# Fitting a nanobody to a STAS/SEC14 domain

A surface made of helices, strands and loops poses a mixed chemical problem. A binder has to cover oily side chains while leaving nearby polar groups, including the backbone, with hydrogen-bond partners. Here that surface belongs to a STAS/SEC14 domain-containing protein from Hymenobacter, and the binder is a nanobody.

Target sequence: MLPFPTTVTEAYLTQYRPDLHILILRWLRPQTMPEIQASYAQLLVLSQEYGCARWLLDGRREGPLDLAVTHWLSDFFFPEAVRALAPQRVYMAALSSPARLQQFHSDATVAPAVTRALAPEQPYHTAVFLTEAEALIWLDAQPR

Starting nanobody: EVQLVESGGGLVQAGGSLRLSCVASGIDIEFSLMAWYRQPPGNERDWVATIFLGIMFYADSVKGRFTVSRDNAKNTLYLQMNSLEPEDTATYYCWDNQSNIWGQGTLVTVSS

Co-folded model of the target and the binder:
Amino acid sequence: MLPFPTTVTEAYLTQYRPDLHILILRWLRPQTMPEIQASYAQLLVLSQEYGCARWLLDGRREGPLDLAVTHWLSDFFFPEAVRALAPQRVYMAALSSPARLQQFHSDATVAPAVTRALAPEQPYHTAVFLTEAEALIWLDAQPR
Amino acid sequence: EVQLVESGGGLVQAGGSLRLSCVASGIDIEFSLMAWYRQPPGNERDWVATIFLGIMFYADSVKGRFTVSRDNAKNTLYLQMNSLEPEDTATYYCWDNQSNIWGQGTLVTVSS
Repeated sequence: MLPFPTTVTEAYLTQYRPDLHILILRWLRPQTMPEIQASYAQLLVLSQEYGCARWLLDGRREGPLDLAVTHWLSDFFFPEAVRALAPQRVYMAALSSPARLQQFHSDATVAPAVTRALAPEQPYHTAVFLTEAEALIWLDAQPR
Repeated sequence: EVQLVESGGGLVQAGGSLRLSCVASGIDIEFSLMAWYRQPPGNERDWVATIFLGIMFYADSVKGRFTVSRDNAKNTLYLQMNSLEPEDTATYYCWDNQSNIWGQGTLVTVSS
């Protein structure tokens, strides 16, 4: 059995799991905007290479939610990813931390933007989880 | 199979109150992000309120008047709507993030 394709940088890890047909992106520490953009750009490159639009996004080690990042993802990157990966629908399991969830509650400026990014009207489907096991079970249930 | 069934809609005078319910089956709502949306007649569906693990968010247009809550034992999501205005007239839907399933909707009509 070939080893799983994995890239590790100081800032993030990517891994393709062919047995599950998912791509994993793990942020290993809080990221700057350029670092976030680079990690997502790499994820899209790998998605096209492996024909995989089923993503585990592990943000448990990320810093606080940022409005500019949220808008960039929802308004620019995710729509571009959907276009680039068509006709596959993009499924994202967002693995989050209690601290980031608390921010949804406490920060009125961030919550509406995050809610819009998660909205069912989006051309992609993002679901939020606190545990990797639940996220993987959910991804396994989604169409290829 | 996931099902969401809304109830509690009806005709109410401006300034009145209604409590909507959404009974879920096939999922455990305790660990799912759930939301209320509404579709005014002839318009697009608009976000109203979201709840996840006791964390609640509201659209600006309903903040202070509407309260989302849940009862995990009854697997039921609620929307308490107070100080209703004619502009709140819409079909109200509950939505489950994990399953991407909508309820059938419940009509709320607020008369002046």

All structures and binding effects are computed, and none has been tested experimentally. Each variant is compared with the parent sequence, meaning the best design so far. Residues are numbered sequentially along each chain, not by an antibody scheme.

## 1. Phe57Ala + Gln98Pro

In the binder, Phe57 of CDR2 rests against target Phe104 and Ala111, while Gln98 of CDR3 touches target Phe129 and hydrogen-bonds through its backbone to Trp138. Is Phe57Ala + Gln98Pro expected to keep, gain or lose binding?

It is likely to gain binding, and becomes the parent sequence. Ala57 retains Phe104 and Pro98 retains the backbone bond, but their other contacts go. Elsewhere, binder Leu33 meets target Val128, the backbone of binder Met56 bonds to target His105, and binder Thr50 reaches target Phe104 as Ile55 leaves it. Removing the ring may let CDR2 settle differently, though neither mutation can be credited alone.

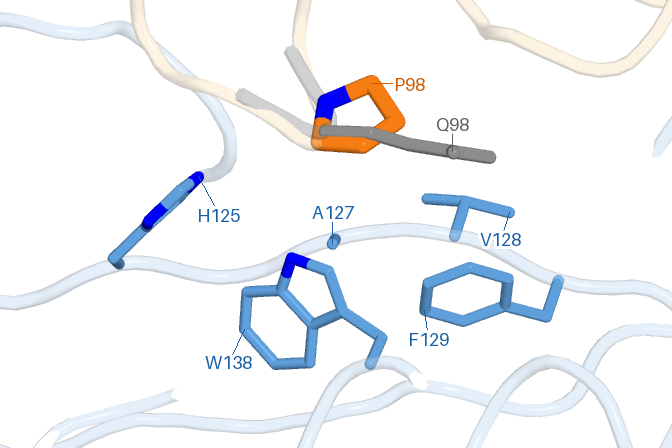
Gln98Pro, with the old side chain gray, the new one orange and target residues, including Phe129 and Trp138, blue. The close-ups each come from a single predicted structure, whose polar contacts are dashed; the text follows the consensus of the predictions, so the two can differ.

## 2. Met56Ser

Binder Met56, in CDR2, holds target His105 through a backbone hydrogen bond. How does Met56Ser affect binding?

Very favourably: predicted binding improves greatly, and serine is carried forward. Ser56 makes the same bond, so the contacts do not explain the gain. Perhaps a small polar side chain suits this spot better than a long oily one with no target surface to cover.

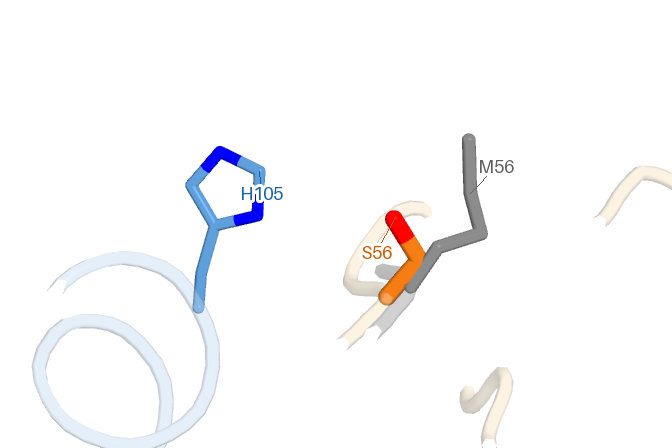
Met56Ser beside target His105.

## 3. Phe31Ile + Ala57Tyr

Binder Phe31, in CDR1, grazes target Glu134, and binder Ala57 touches target Phe104. Is Phe31Ile + Ala57Tyr predicted to be the better binder?

No, it is predicted to be worse, and the parent sequence stands. Ile31 sits more firmly against Glu134 and Tyr57 reaches target Ala111 as well as Phe104, but binder Thr50 loses Phe104. That contact was also absent with Phe57, suggesting that a ring here displaces Thr50, although Ile31 may share the blame.

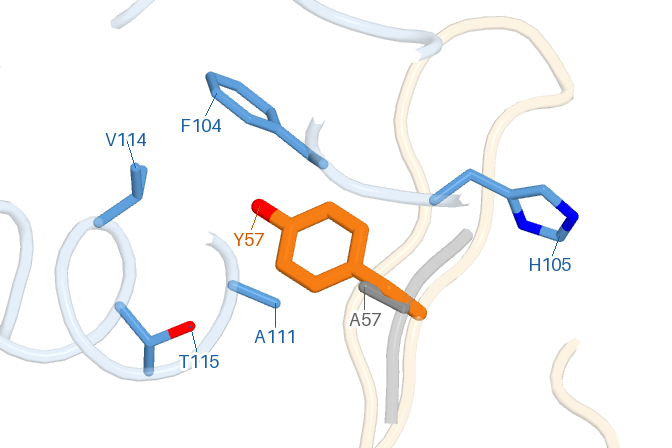
Ala57Tyr near target Phe104, His105 and Ala111.

## 4. Ile55Tyr

Binder Ile55, in CDR2, lies against Leu101 and His105 on a target helix. Should we expect Ile55Tyr to keep, gain or lose binding?

A gain is predicted, and Tyr55 joins the parent sequence. It keeps both neighbours and adds target Gln102. A broad ring with a polar tip plausibly suits this partly oily, partly polar stretch of helix.

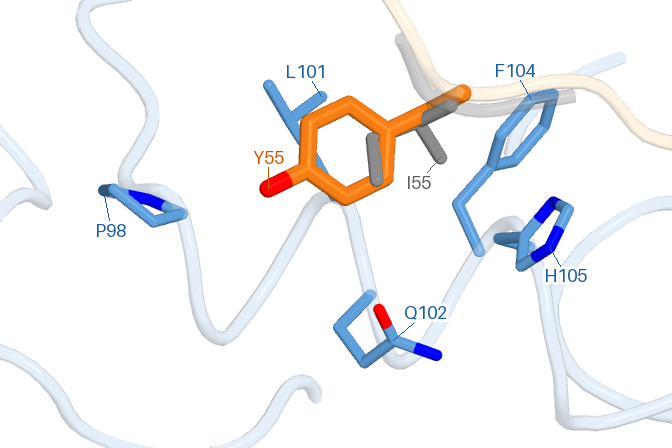
Ile55Tyr with target Leu101, Gln102 and His105.

## 5. Leu33Val + Phe52Thr

Binder Leu33 in CDR1 touches target Val128, while binder Phe52 in CDR2 spans target Leu101, Val128 and Phe129. What does Leu33Val + Phe52Thr do to binding?

Predicted binding suffers badly, and the pair is dropped. The modelled nanobody has no reliable placement, so its new contacts are unknown. Both side chains shrink, which probably leaves this hydrophobic patch poorly covered, but their effects cannot be separated here.

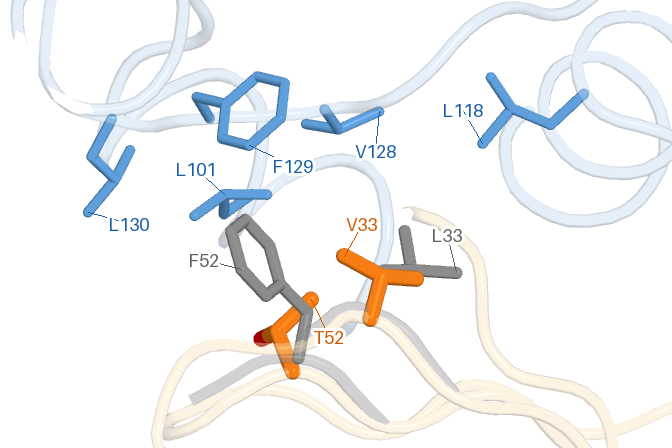
Leu33Val + Phe52Thr laid onto the parent's pose, near target Leu101, Val128 and Phe129.

## 6. Tyr55Gly

Binder Tyr55 covers target Leu101, Gln102 and His105. Does Tyr55Gly make a better binder in the model?

No, it is predicted to be far worse, so tyrosine stays. Gly55 makes a backbone hydrogen bond to His105, but the side-chain packing disappears, and binder Trp47 loses touch with target Ala111. The order of tyrosine, then isoleucine, then glycine suggests that this position rewards covering more of the helix.

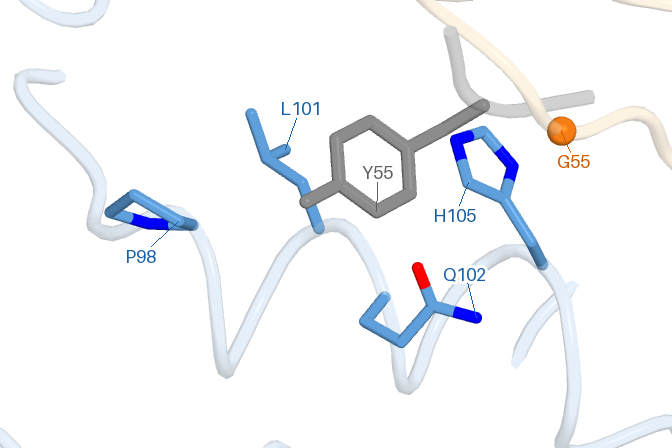
Tyr55Gly alongside target Leu101, Gln102 and His105.

## 7. Trp95Ile + Asn97Ser

In CDR3, binder Trp95 leans on Pro120 in a target loop. Binder Asn97 follows a target strand, making a backbone hydrogen bond with His125, bonding to the backbone of Thr126 and Val128, and touching Ala127. Is Trp95Ile + Asn97Ser likely to keep, gain or lose binding?

It is likely to lose a great deal, and is not kept. No dependable bound arrangement emerges. Serine may be too short to bridge the strand, and isoleucine lacks the flat aromatic face that suits proline. Either could account for the loss.

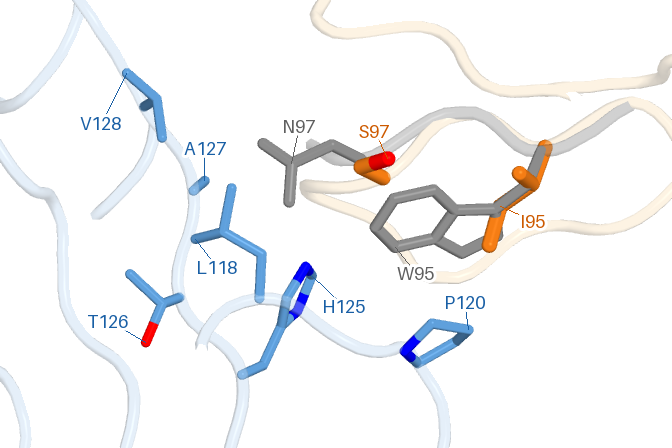
Trp95Ile + Asn97Ser superimposed on the parent's pose, with target Pro120 and His125 through Val128.

## 8. Asn97Tyr + Pro98Trp

Next to Asn97 and its bonds to the target strand, binder Pro98 makes a backbone hydrogen bond to target Trp138. What is the effect of Asn97Tyr + Pro98Trp?

It is strongly unfavourable for predicted binding, and the parent sequence is unchanged. The complex is too uncertain to read contacts from. Large adjacent rings may crowd the strand, and tyrosine cannot reproduce the bonding pattern of asparagine's amide.

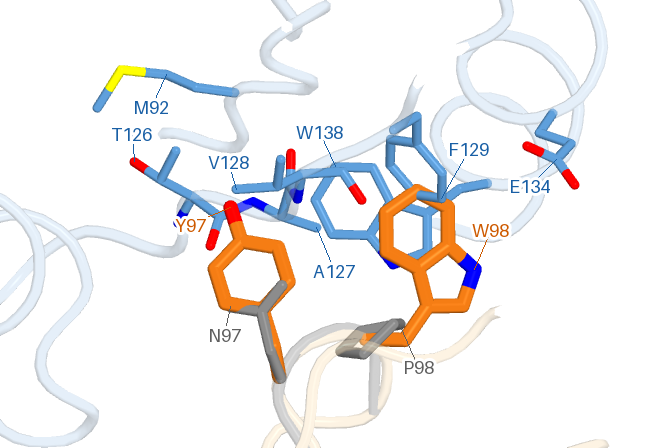
Asn97Tyr + Pro98Trp laid onto the parent's pose, near target Thr126, Val128, Phe129 and Trp138.

## 9. Phe52Ser

The ring of binder Phe52 bridges Leu101 on the target helix and Val128 and Phe129 on the strand. Is Phe52Ser predicted to improve on it?

No, it is predicted to be far worse, with no trustworthy position on the target, and Phe52 stays. This mutation stands alone, so replacing the ring with serine is enough to cause a large loss. A small hydroxyl side chain presumably cannot bury those oily residues.

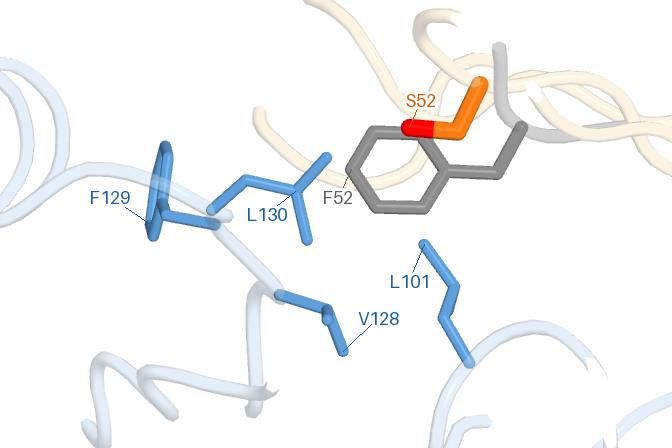
Phe52Ser with target Leu101, Val128, Phe129 and Leu130.

## 10. Phe31Thr

Binder Phe31 only brushes target Glu134. Would Phe31Thr be expected to keep, gain or lose binding?

It is likely to keep about the same binding, and the parent sequence is retained. Thr31 makes equally faint contact with Glu134. Since such different side chains fare alike, this position probably contributes little to the interface.

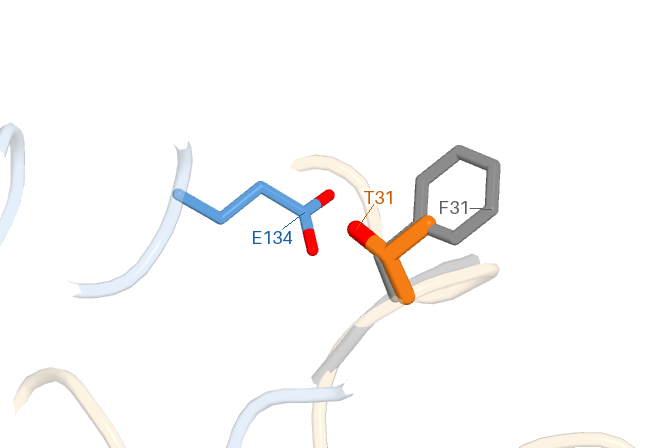
Phe31Thr beside target Glu134.

## 11. Asn97Trp + Pro98Ile

Binder Asn97 engages the target strand from His125 to Val128, and binder Pro98 bonds to target Trp138. How does binding respond to Asn97Trp + Pro98Ile?

It suffers greatly in the prediction, and neither mutation is adopted. The nanobody cannot be placed with confidence. Trading a compact amide for a bulky indole probably disrupts the strand hydrogen bonds, though Ile98 may also contribute.

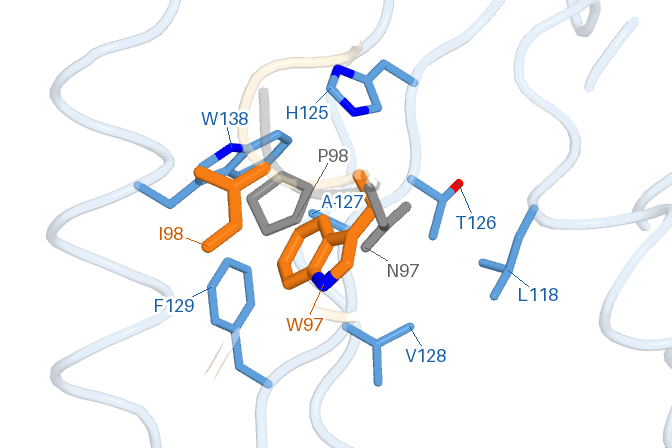
Asn97Trp + Pro98Ile overlaid on the parent's pose, with target His125 through Phe129 and Trp138.

## 12. Phe52Pro + Ser56Asn

Binder Phe52 covers target Leu101, Val128 and Phe129, while the backbone of binder Ser56 bonds to target His105. Is Phe52Pro + Ser56Asn expected to bind better?

No, it is expected to bind far worse and is set aside, with no clear binding geometry. Proline removes the aromatic ring and may distort CDR2. Given the Phe52Ser result, position 52 is the likelier cause, and the effect of Asn56 remains unknown.

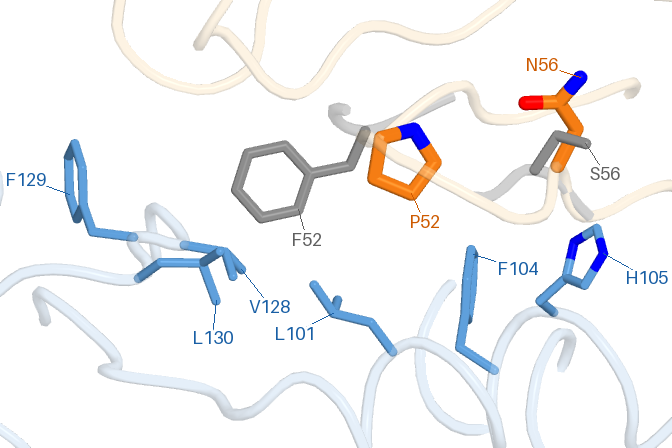
Phe52Pro + Ser56Asn laid onto the parent's pose, near target Leu101, His105 and Val128.

## 13. Asn97Ile

Binder Asn97 touches target Ala127 amid its hydrogen bonds to the strand. Is Asn97Ile alone likely to keep, gain or lose binding?

A large loss is likely, so asparagine remains. The model offers no convincing complex. Isoleucine is broadly similar in size, but its side chain cannot hydrogen-bond. This points to a need for the amide, consistent with every paired mutation tried at this position.

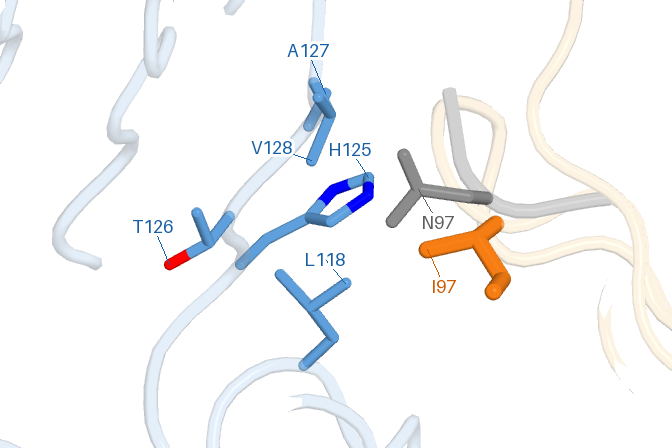
Asn97Ile superimposed on the parent's pose, beside target His125 through Val128.

## 14. Ser56Thr

Binder Ser56 meets target His105 through its backbone. What effect does Ser56Thr have?

A neutral one: predicted binding is essentially unaltered, and serine stays. Thr56 preserves the hydrogen bond. There seems to be room for an extra methyl group, in keeping with a preference for small polar residues over methionine.

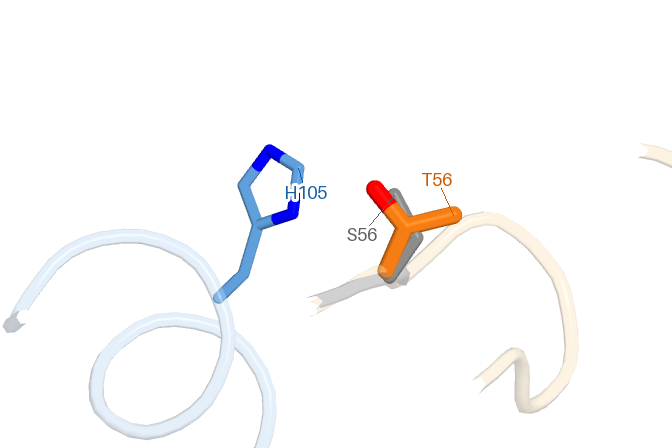
Ser56Thr next to target His105.

## 15. Pro98Ala

Binder Pro98 contributes a backbone hydrogen bond to target Trp138. Is Pro98Ala predicted to be the better binder?

No, it is predicted to be comparable, and proline is retained. Ala98 keeps the bond, although binder Asn100 loses contact with target His125. The proline ring appears dispensable, probably because the bond comes from the main chain.

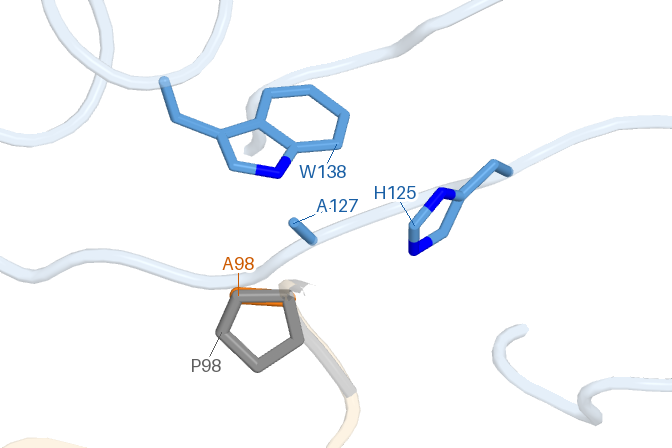
Pro98Ala with target His125, Ala127 and Trp138.

## What this target wants from a binder

The best design carries Ile55Tyr + Met56Ser + Phe57Ala + Gln98Pro. It is predicted to bind far better than the starting nanobody, and its interface is modelled with confidence.

Final nanobody: EVQLVESGGGLVQAGGSLRLSCVASGIDIEFSLMAWYRQPPGNERDWVATIFLGYSAYADSVKGRFTVSRDNAKNTLYLQMNSLEPEDTATYYCWDNPSNIWGQGTLVTVSS

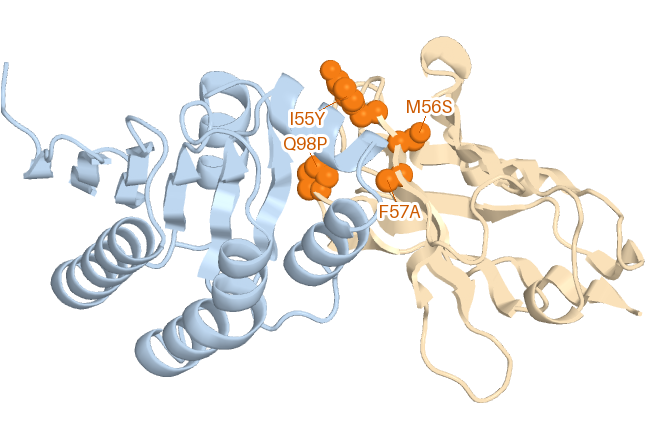
The final complex, with the target pale blue, the binder pale orange and the mutated side chains as orange spheres.

The predictions favour a large hydrophobic ring at binder position 52, over target Leu101, Val128 and Phe129, and asparagine at binder position 97, bonded to the target strand's backbone. Every variant that replaces either fares far worse. Binder Tyr37, Trp95 and Trp102 also gather around target Pro120, though none is tested alone.

Along the target helix from Leu101 to His105, the predictions favour a broad side chain such as tyrosine at binder position 55 and serine or threonine at 56. Alanine appears preferable at 57, on the evidence of paired mutations only. There is more freedom at 31, which accepts phenylalanine or threonine, and at 98, which accepts proline or alanine.

For predicted binding, the changes to avoid are losing the ring at 52 or the amide at 97, placing glycine at 55 or methionine at 56, and probably putting an aromatic side chain at 57.